# Reshaping a helical minibinder against a CDK5 activator

The target is a cyclin-dependent kinase 5 activator from Pancrustacea, or possibly one domain of it. Its site combines hydrophobic helix surfaces, a charged patch and a loop.

Target sequence: MGTGTRASTSELLKCLGMFLHDRCRKLRDFQAGDAVMWLRAVDRSLLLQGWQDVAFINPANVVFVYMLVRELVDGEETKEAELQAAVLTCLYLSYSYMGNEISYPLKPFLVEDSKDKFWDRCLLIVNRLSSNMLRINAEPGFFTEIFTELKACGMNTSANAGGNLPCGAA

Starting 70-residue binder: NKSKKILKKILKLLKKYFKPLFKYIIKILISLSGNSSFLKSMAESLETFDMTFSLLVDRIIDELDDEEDQ

Below, positions up to 70 belong to the binder and higher numbers to the target. Binder helix 1 touches I102 and L134, while helix 2 runs from S131 past Y97 and W119 to K115. Each step alters the parent sequence, the best design so far. All structures and outcomes are computed predictions, untested by experiment.

## Step 1: I30->F + M51->W + R59->L

With these swaps applied, predicted binding is greatly reduced. In the parent sequence, I30 touches L134, M51 lies against Y97 and V126, and R59 pairs with D116. The variant cannot be placed reliably, so crowding by the larger rings and loss of the salt bridge are only possible causes.

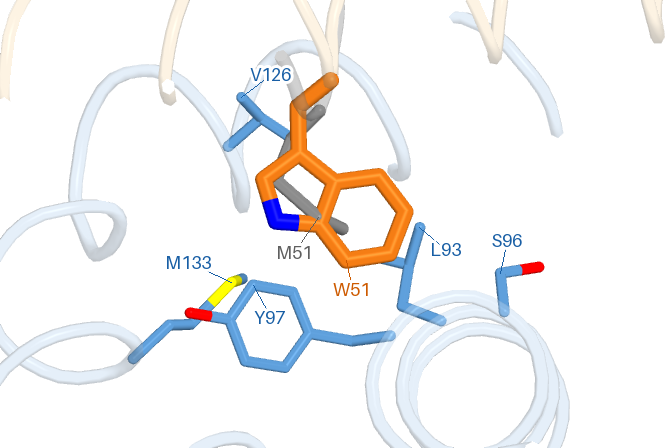
M51->W near target L93, Y97, V126 and M133, with the old side chain gray, the new one orange and target residues blue. These views use one predicted model apiece and draw its polar contacts as dashes; the text follows the consensus of the predictions, so the two can differ.

## Step 2: K16->M + M51->V + D62->V

Grafting this set onto the parent sequence sharply loosens its modelled grip. M16 still touches I102 and V51 adds S130 and M133, but V62 gives up the salt bridge to K115. That loss, or valine's poor fit to helices, may outweigh the added contacts.

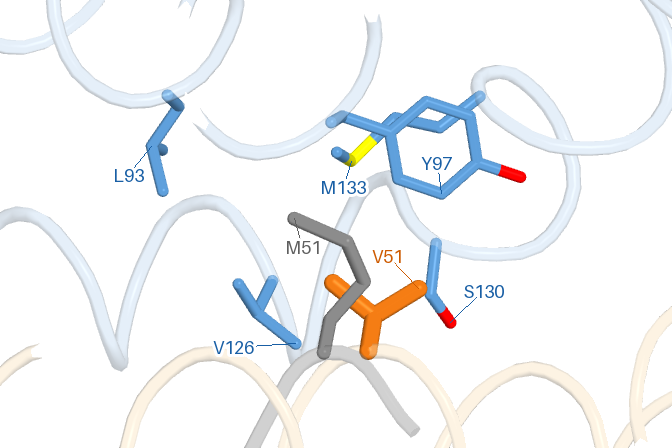
M51->V near target Y97, V126, S130 and M133.

## Step 3: K12->V + R59->F + D66->Q

With these swaps in place, the binder is predicted to fall far below the parent sequence. K12 only grazes I102, but R59 and D66 pair with D116 and K115. No dependable binding arrangement emerges, plausibly because neutral replacements cannot form either salt bridge.

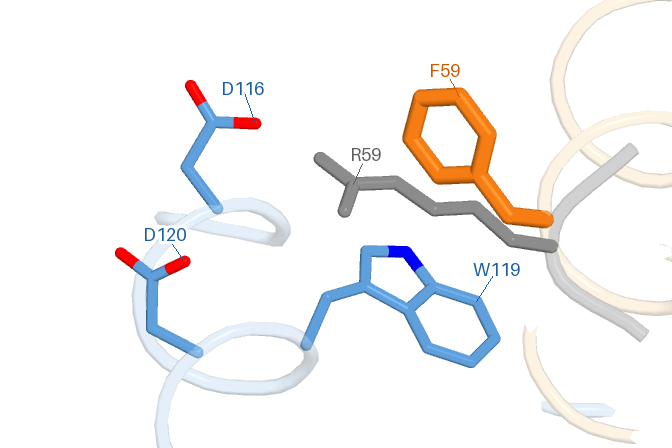
R59->F beside target D116, W119 and D120.

## Step 4: D62->N

With D62->N applied, binding is expected to hold about level. Aspartate pairs with K115, whereas asparagine hydrogen-bonds to the backbone of Y104 and L106 and rests against P105 and W119. The exchange appears even, and the swap is not kept.

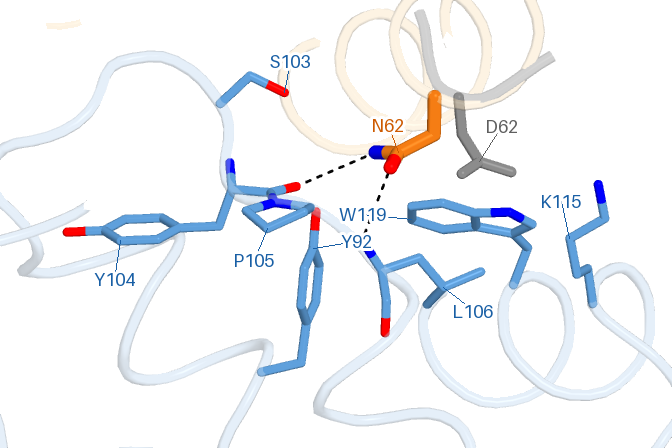
D62->N among target Y104, P105, L106, K115 and W119.

## Step 5: S54->V

Introducing S54->V loosens the predicted grip. This helix 2 serine has no stable target contact, and valine merely brushes S96. Nearby D58 loses its hydrogen bond to S103, suggesting that the branched side chain disturbs a neighbor for little return.

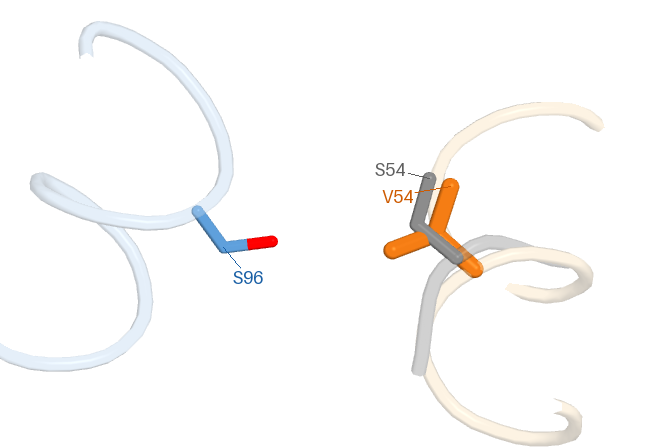
S54->V beside target S96.

## Step 6: K23->R + E44->I + E47->F

With this trio in place, the binder is predicted to outperform the parent sequence, and replaces it. Where lysine only grazes Y97, R23 hydrogen-bonds to its backbone. I44 keeps the S131 contact. F47 gives up glutamate's hydrogen bond to Y97 but adds M133 to its packing against Y97, S130 and L134, and elsewhere R59 gains a salt bridge to D120. A ring probably suits the largely nonpolar patch better than a carboxylate, although no single swap can take the credit.

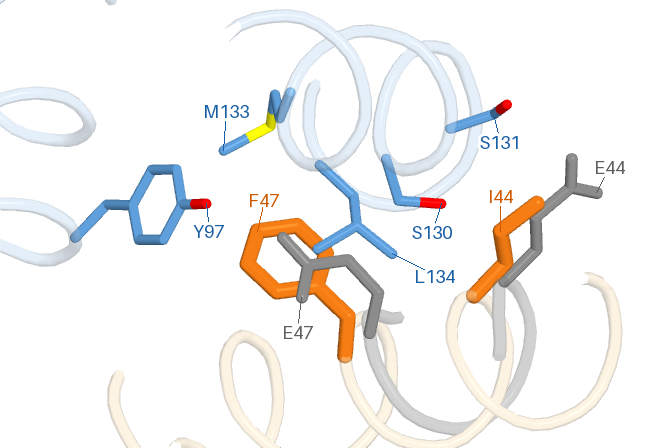
E47->F + E44->I near target Y97, S130, S131, M133 and L134.

## Step 7: K16->R

With K16->R applied, predicted binding is roughly maintained, and the parent sequence stays. Arginine preserves the charge but eases away from I102, while binder K19 gains contact there, perhaps compensating.

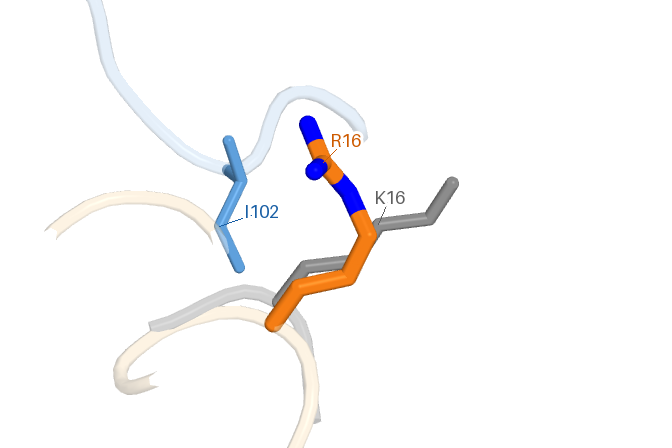
K16->R beside target I102.

## Step 8: I30->A + L55->K + D62->E

Grafting on these swaps greatly weakens the computed grip. In the parent sequence, I30 covers L134 and A138, L55 nestles among L93, C122 and L123, and D62 pairs with K115. The variant's position is uncertain. Burying a charge at 55 is a likely cost, though the other swaps may contribute.

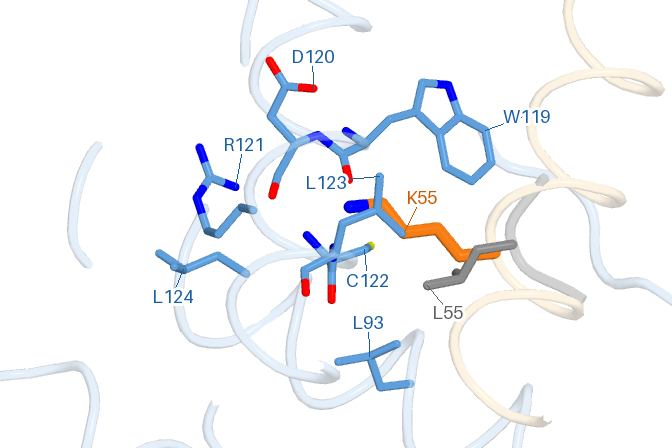
L55->K, overlaid on the parent's pose, near target L93, C122 and L123.

## Step 9: F47->Y

With F47->Y in place, the binder is predicted to underperform the parent sequence. Tyrosine meets the same residues as phenylalanine, but elsewhere K16 loses I102 and D62 loses L106. The added hydroxyl may fit this patch poorly and shift the binder.

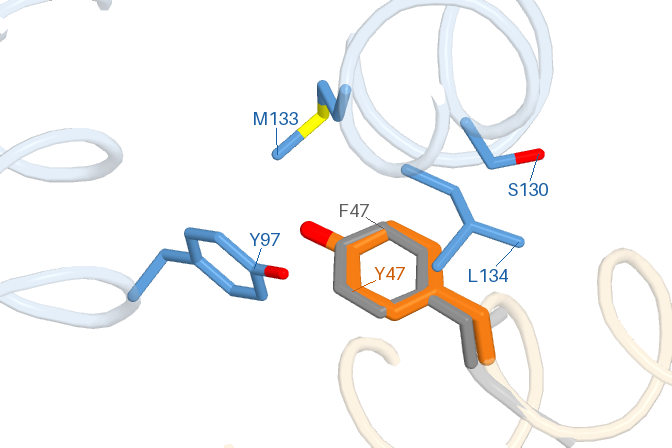
F47->Y among target Y97, S130, M133 and L134.

## Step 10: R23->L + A43->L + M51->I

With these swaps applied, expected binding drops steeply. L23 cannot make arginine's hydrogen bond to Y97, and L43, like alanine, hardly reaches L134. I51 loses M133, suggesting that a short, branched side chain substitutes poorly for flexible methionine.

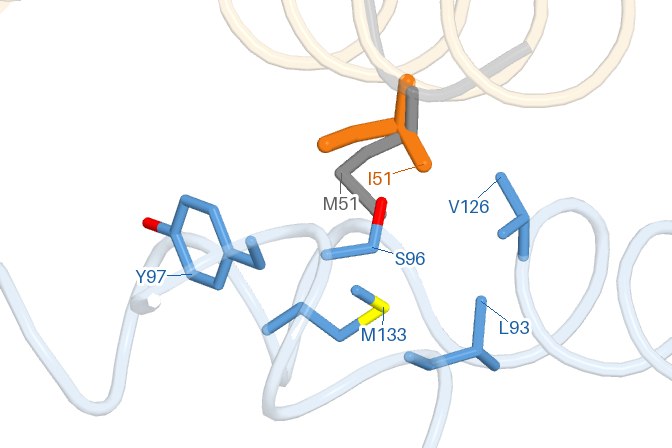
M51->I near target Y97, V126 and M133.

## Step 11: R23->Y + I30->R + F47->Y

Adding this set loosens the modelled grip. R30 retains isoleucine's contacts and gains a salt bridge to E139, but positions 23 and 47 both let go of Y97. Since F47->Y is unfavorable alone, the value of R30 remains unclear.

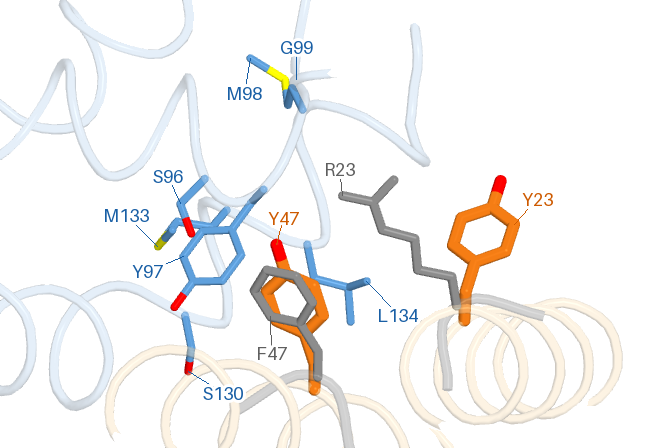
F47->Y + R23->Y near target Y97, S130, M133 and L134.

## Step 12: D62->N

With D62->N in place, the binder is predicted to surpass the parent sequence, and the swap is carried forward. Asparagine again trades the K115 salt bridge for backbone hydrogen bonds to Y104 and L106. Its amide can both donate and accept, which suits an exposed loop. This time L55 also gains packing with Y92, and D58 with S103. The contrast with step 4 shows that a swap's value can depend on the surrounding sequence.

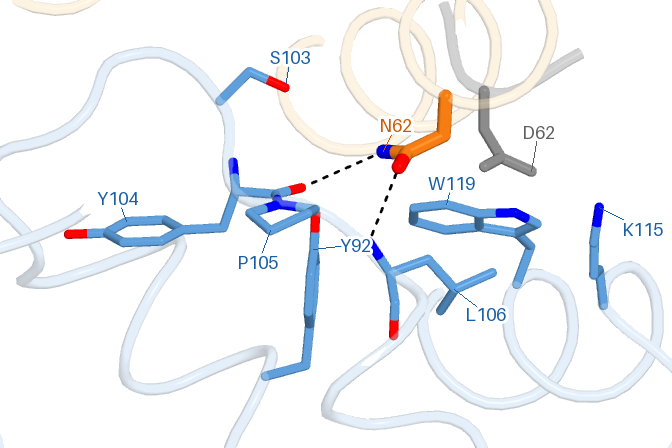
D62->N near target Y92, S103, Y104, L106 and K115.

## Step 13: K19->L + L55->I + D58->F

With this combination applied, predicted binding is much weaker. Position 19 loses its faint touch on S96, and I55 exchanges Y92 for W119. F58 lies against Y92 and S103 but cannot reproduce aspartate's hydrogen bonds, possibly leaving their hydroxyls without partners.

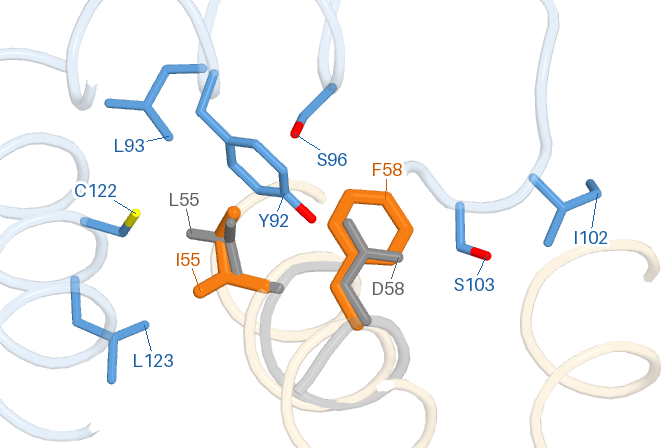
L55->I + D58->F near target Y92, L93, S103, C122 and L123.

## Step 14: K19->H + F47->W + M51->L

Grafting these onto the parent sequence severely loosens its predicted grip. H19 makes no lasting contact, and L51 loses methionine's contact with Y97. W47 keeps phenylalanine's partners and adds a hydrogen bond to the S130 backbone. With L55 also leaving Y92, poorer packing on the target's tyrosines may be responsible.

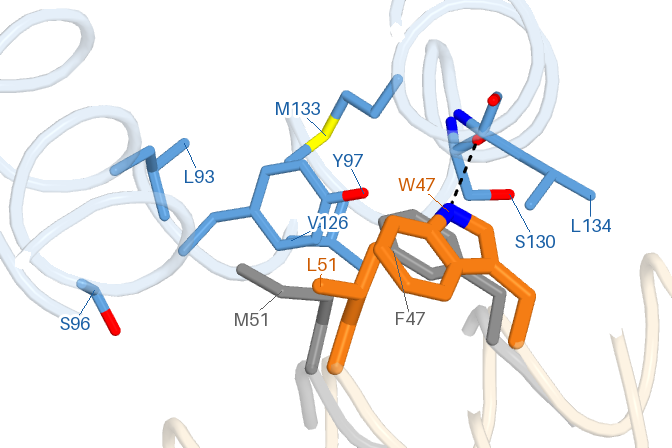
F47->W + M51->L near target Y97, V126, S130, M133 and L134.

## Step 15: I30->V + I44->E + R59->M

Carrying these swaps, the binder is expected to trail the parent sequence. The smaller V30 loses A138, while E44 still touches S131. M59 stays against W119 but forfeits the salt bridges to D116 and D120, a plausible cost that a new pairing of E63 with K115 may not offset.

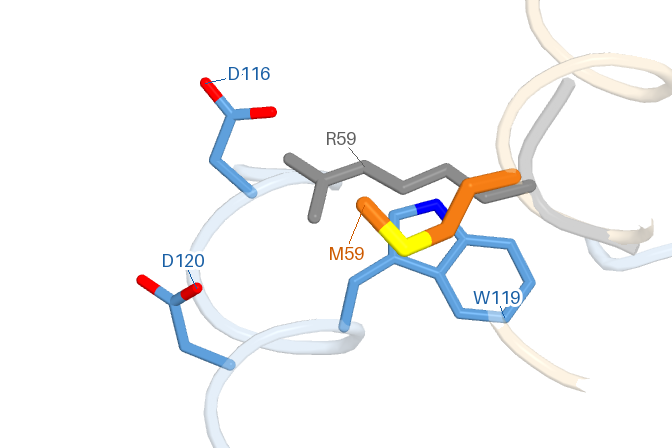
R59->M beside target D116, W119 and D120.

## Step 16: K16->R

With K16->R applied, computed binding is essentially unchanged, and lysine stays. Both long, positive side chains rest on I102, so arginine seems to offer nothing extra.

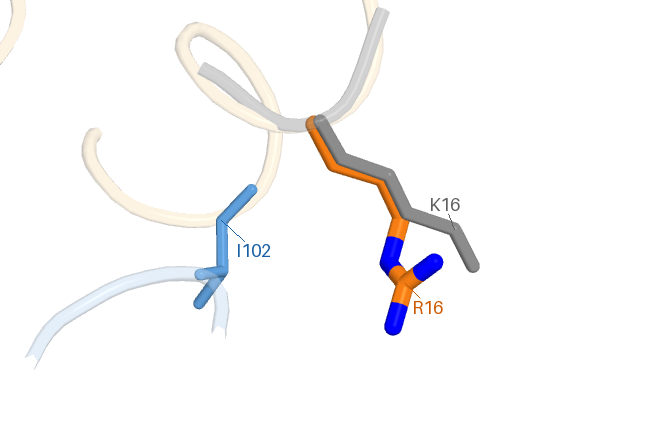
K16->R next to target I102.

## The resulting design: K23->R + E44->I + E47->F + D62->N

The best design combines steps 6 and 12. It is predicted to be far better than the start, with a confidently modelled interface.

Final sequence: NKSKKILKKILKLLKKYFKPLFRYIIKILISLSGNSSFLKSMAISLFTFDMTFSLLVDRIINELDDEEDQ

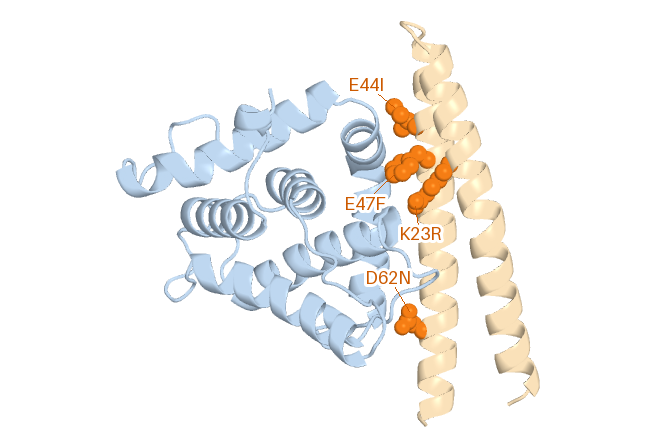
The final complex, with the target pale blue, the binder pale orange and side chains that differ from the start as orange spheres.

## What this target wants from a binder

The predictions favor a nonpolar stretch on helix 2: phenylalanine at 47 against Y97, M133 and L134, flexible methionine at 51 against Y97 and V126, and leucine at 55 among Y92, L93, C122 and L123. Further along they favor polar partners: aspartate at 58 for Y92 and S103, arginine at 59 for D116 and D120, asparagine at 62 for the loop backbone, and aspartate at 66 for K115. Helix 1 adds arginine at 23 for the Y97 backbone, isoleucines at 26 and 30 over L134, and either lysine or arginine at 16.

Single swaps argue against tyrosine at 47 and valine at 54. Grouped swaps suggest, less certainly, avoiding replacement of M51, a charge at 55, and hydrophobic side chains at 23, 58 or 59.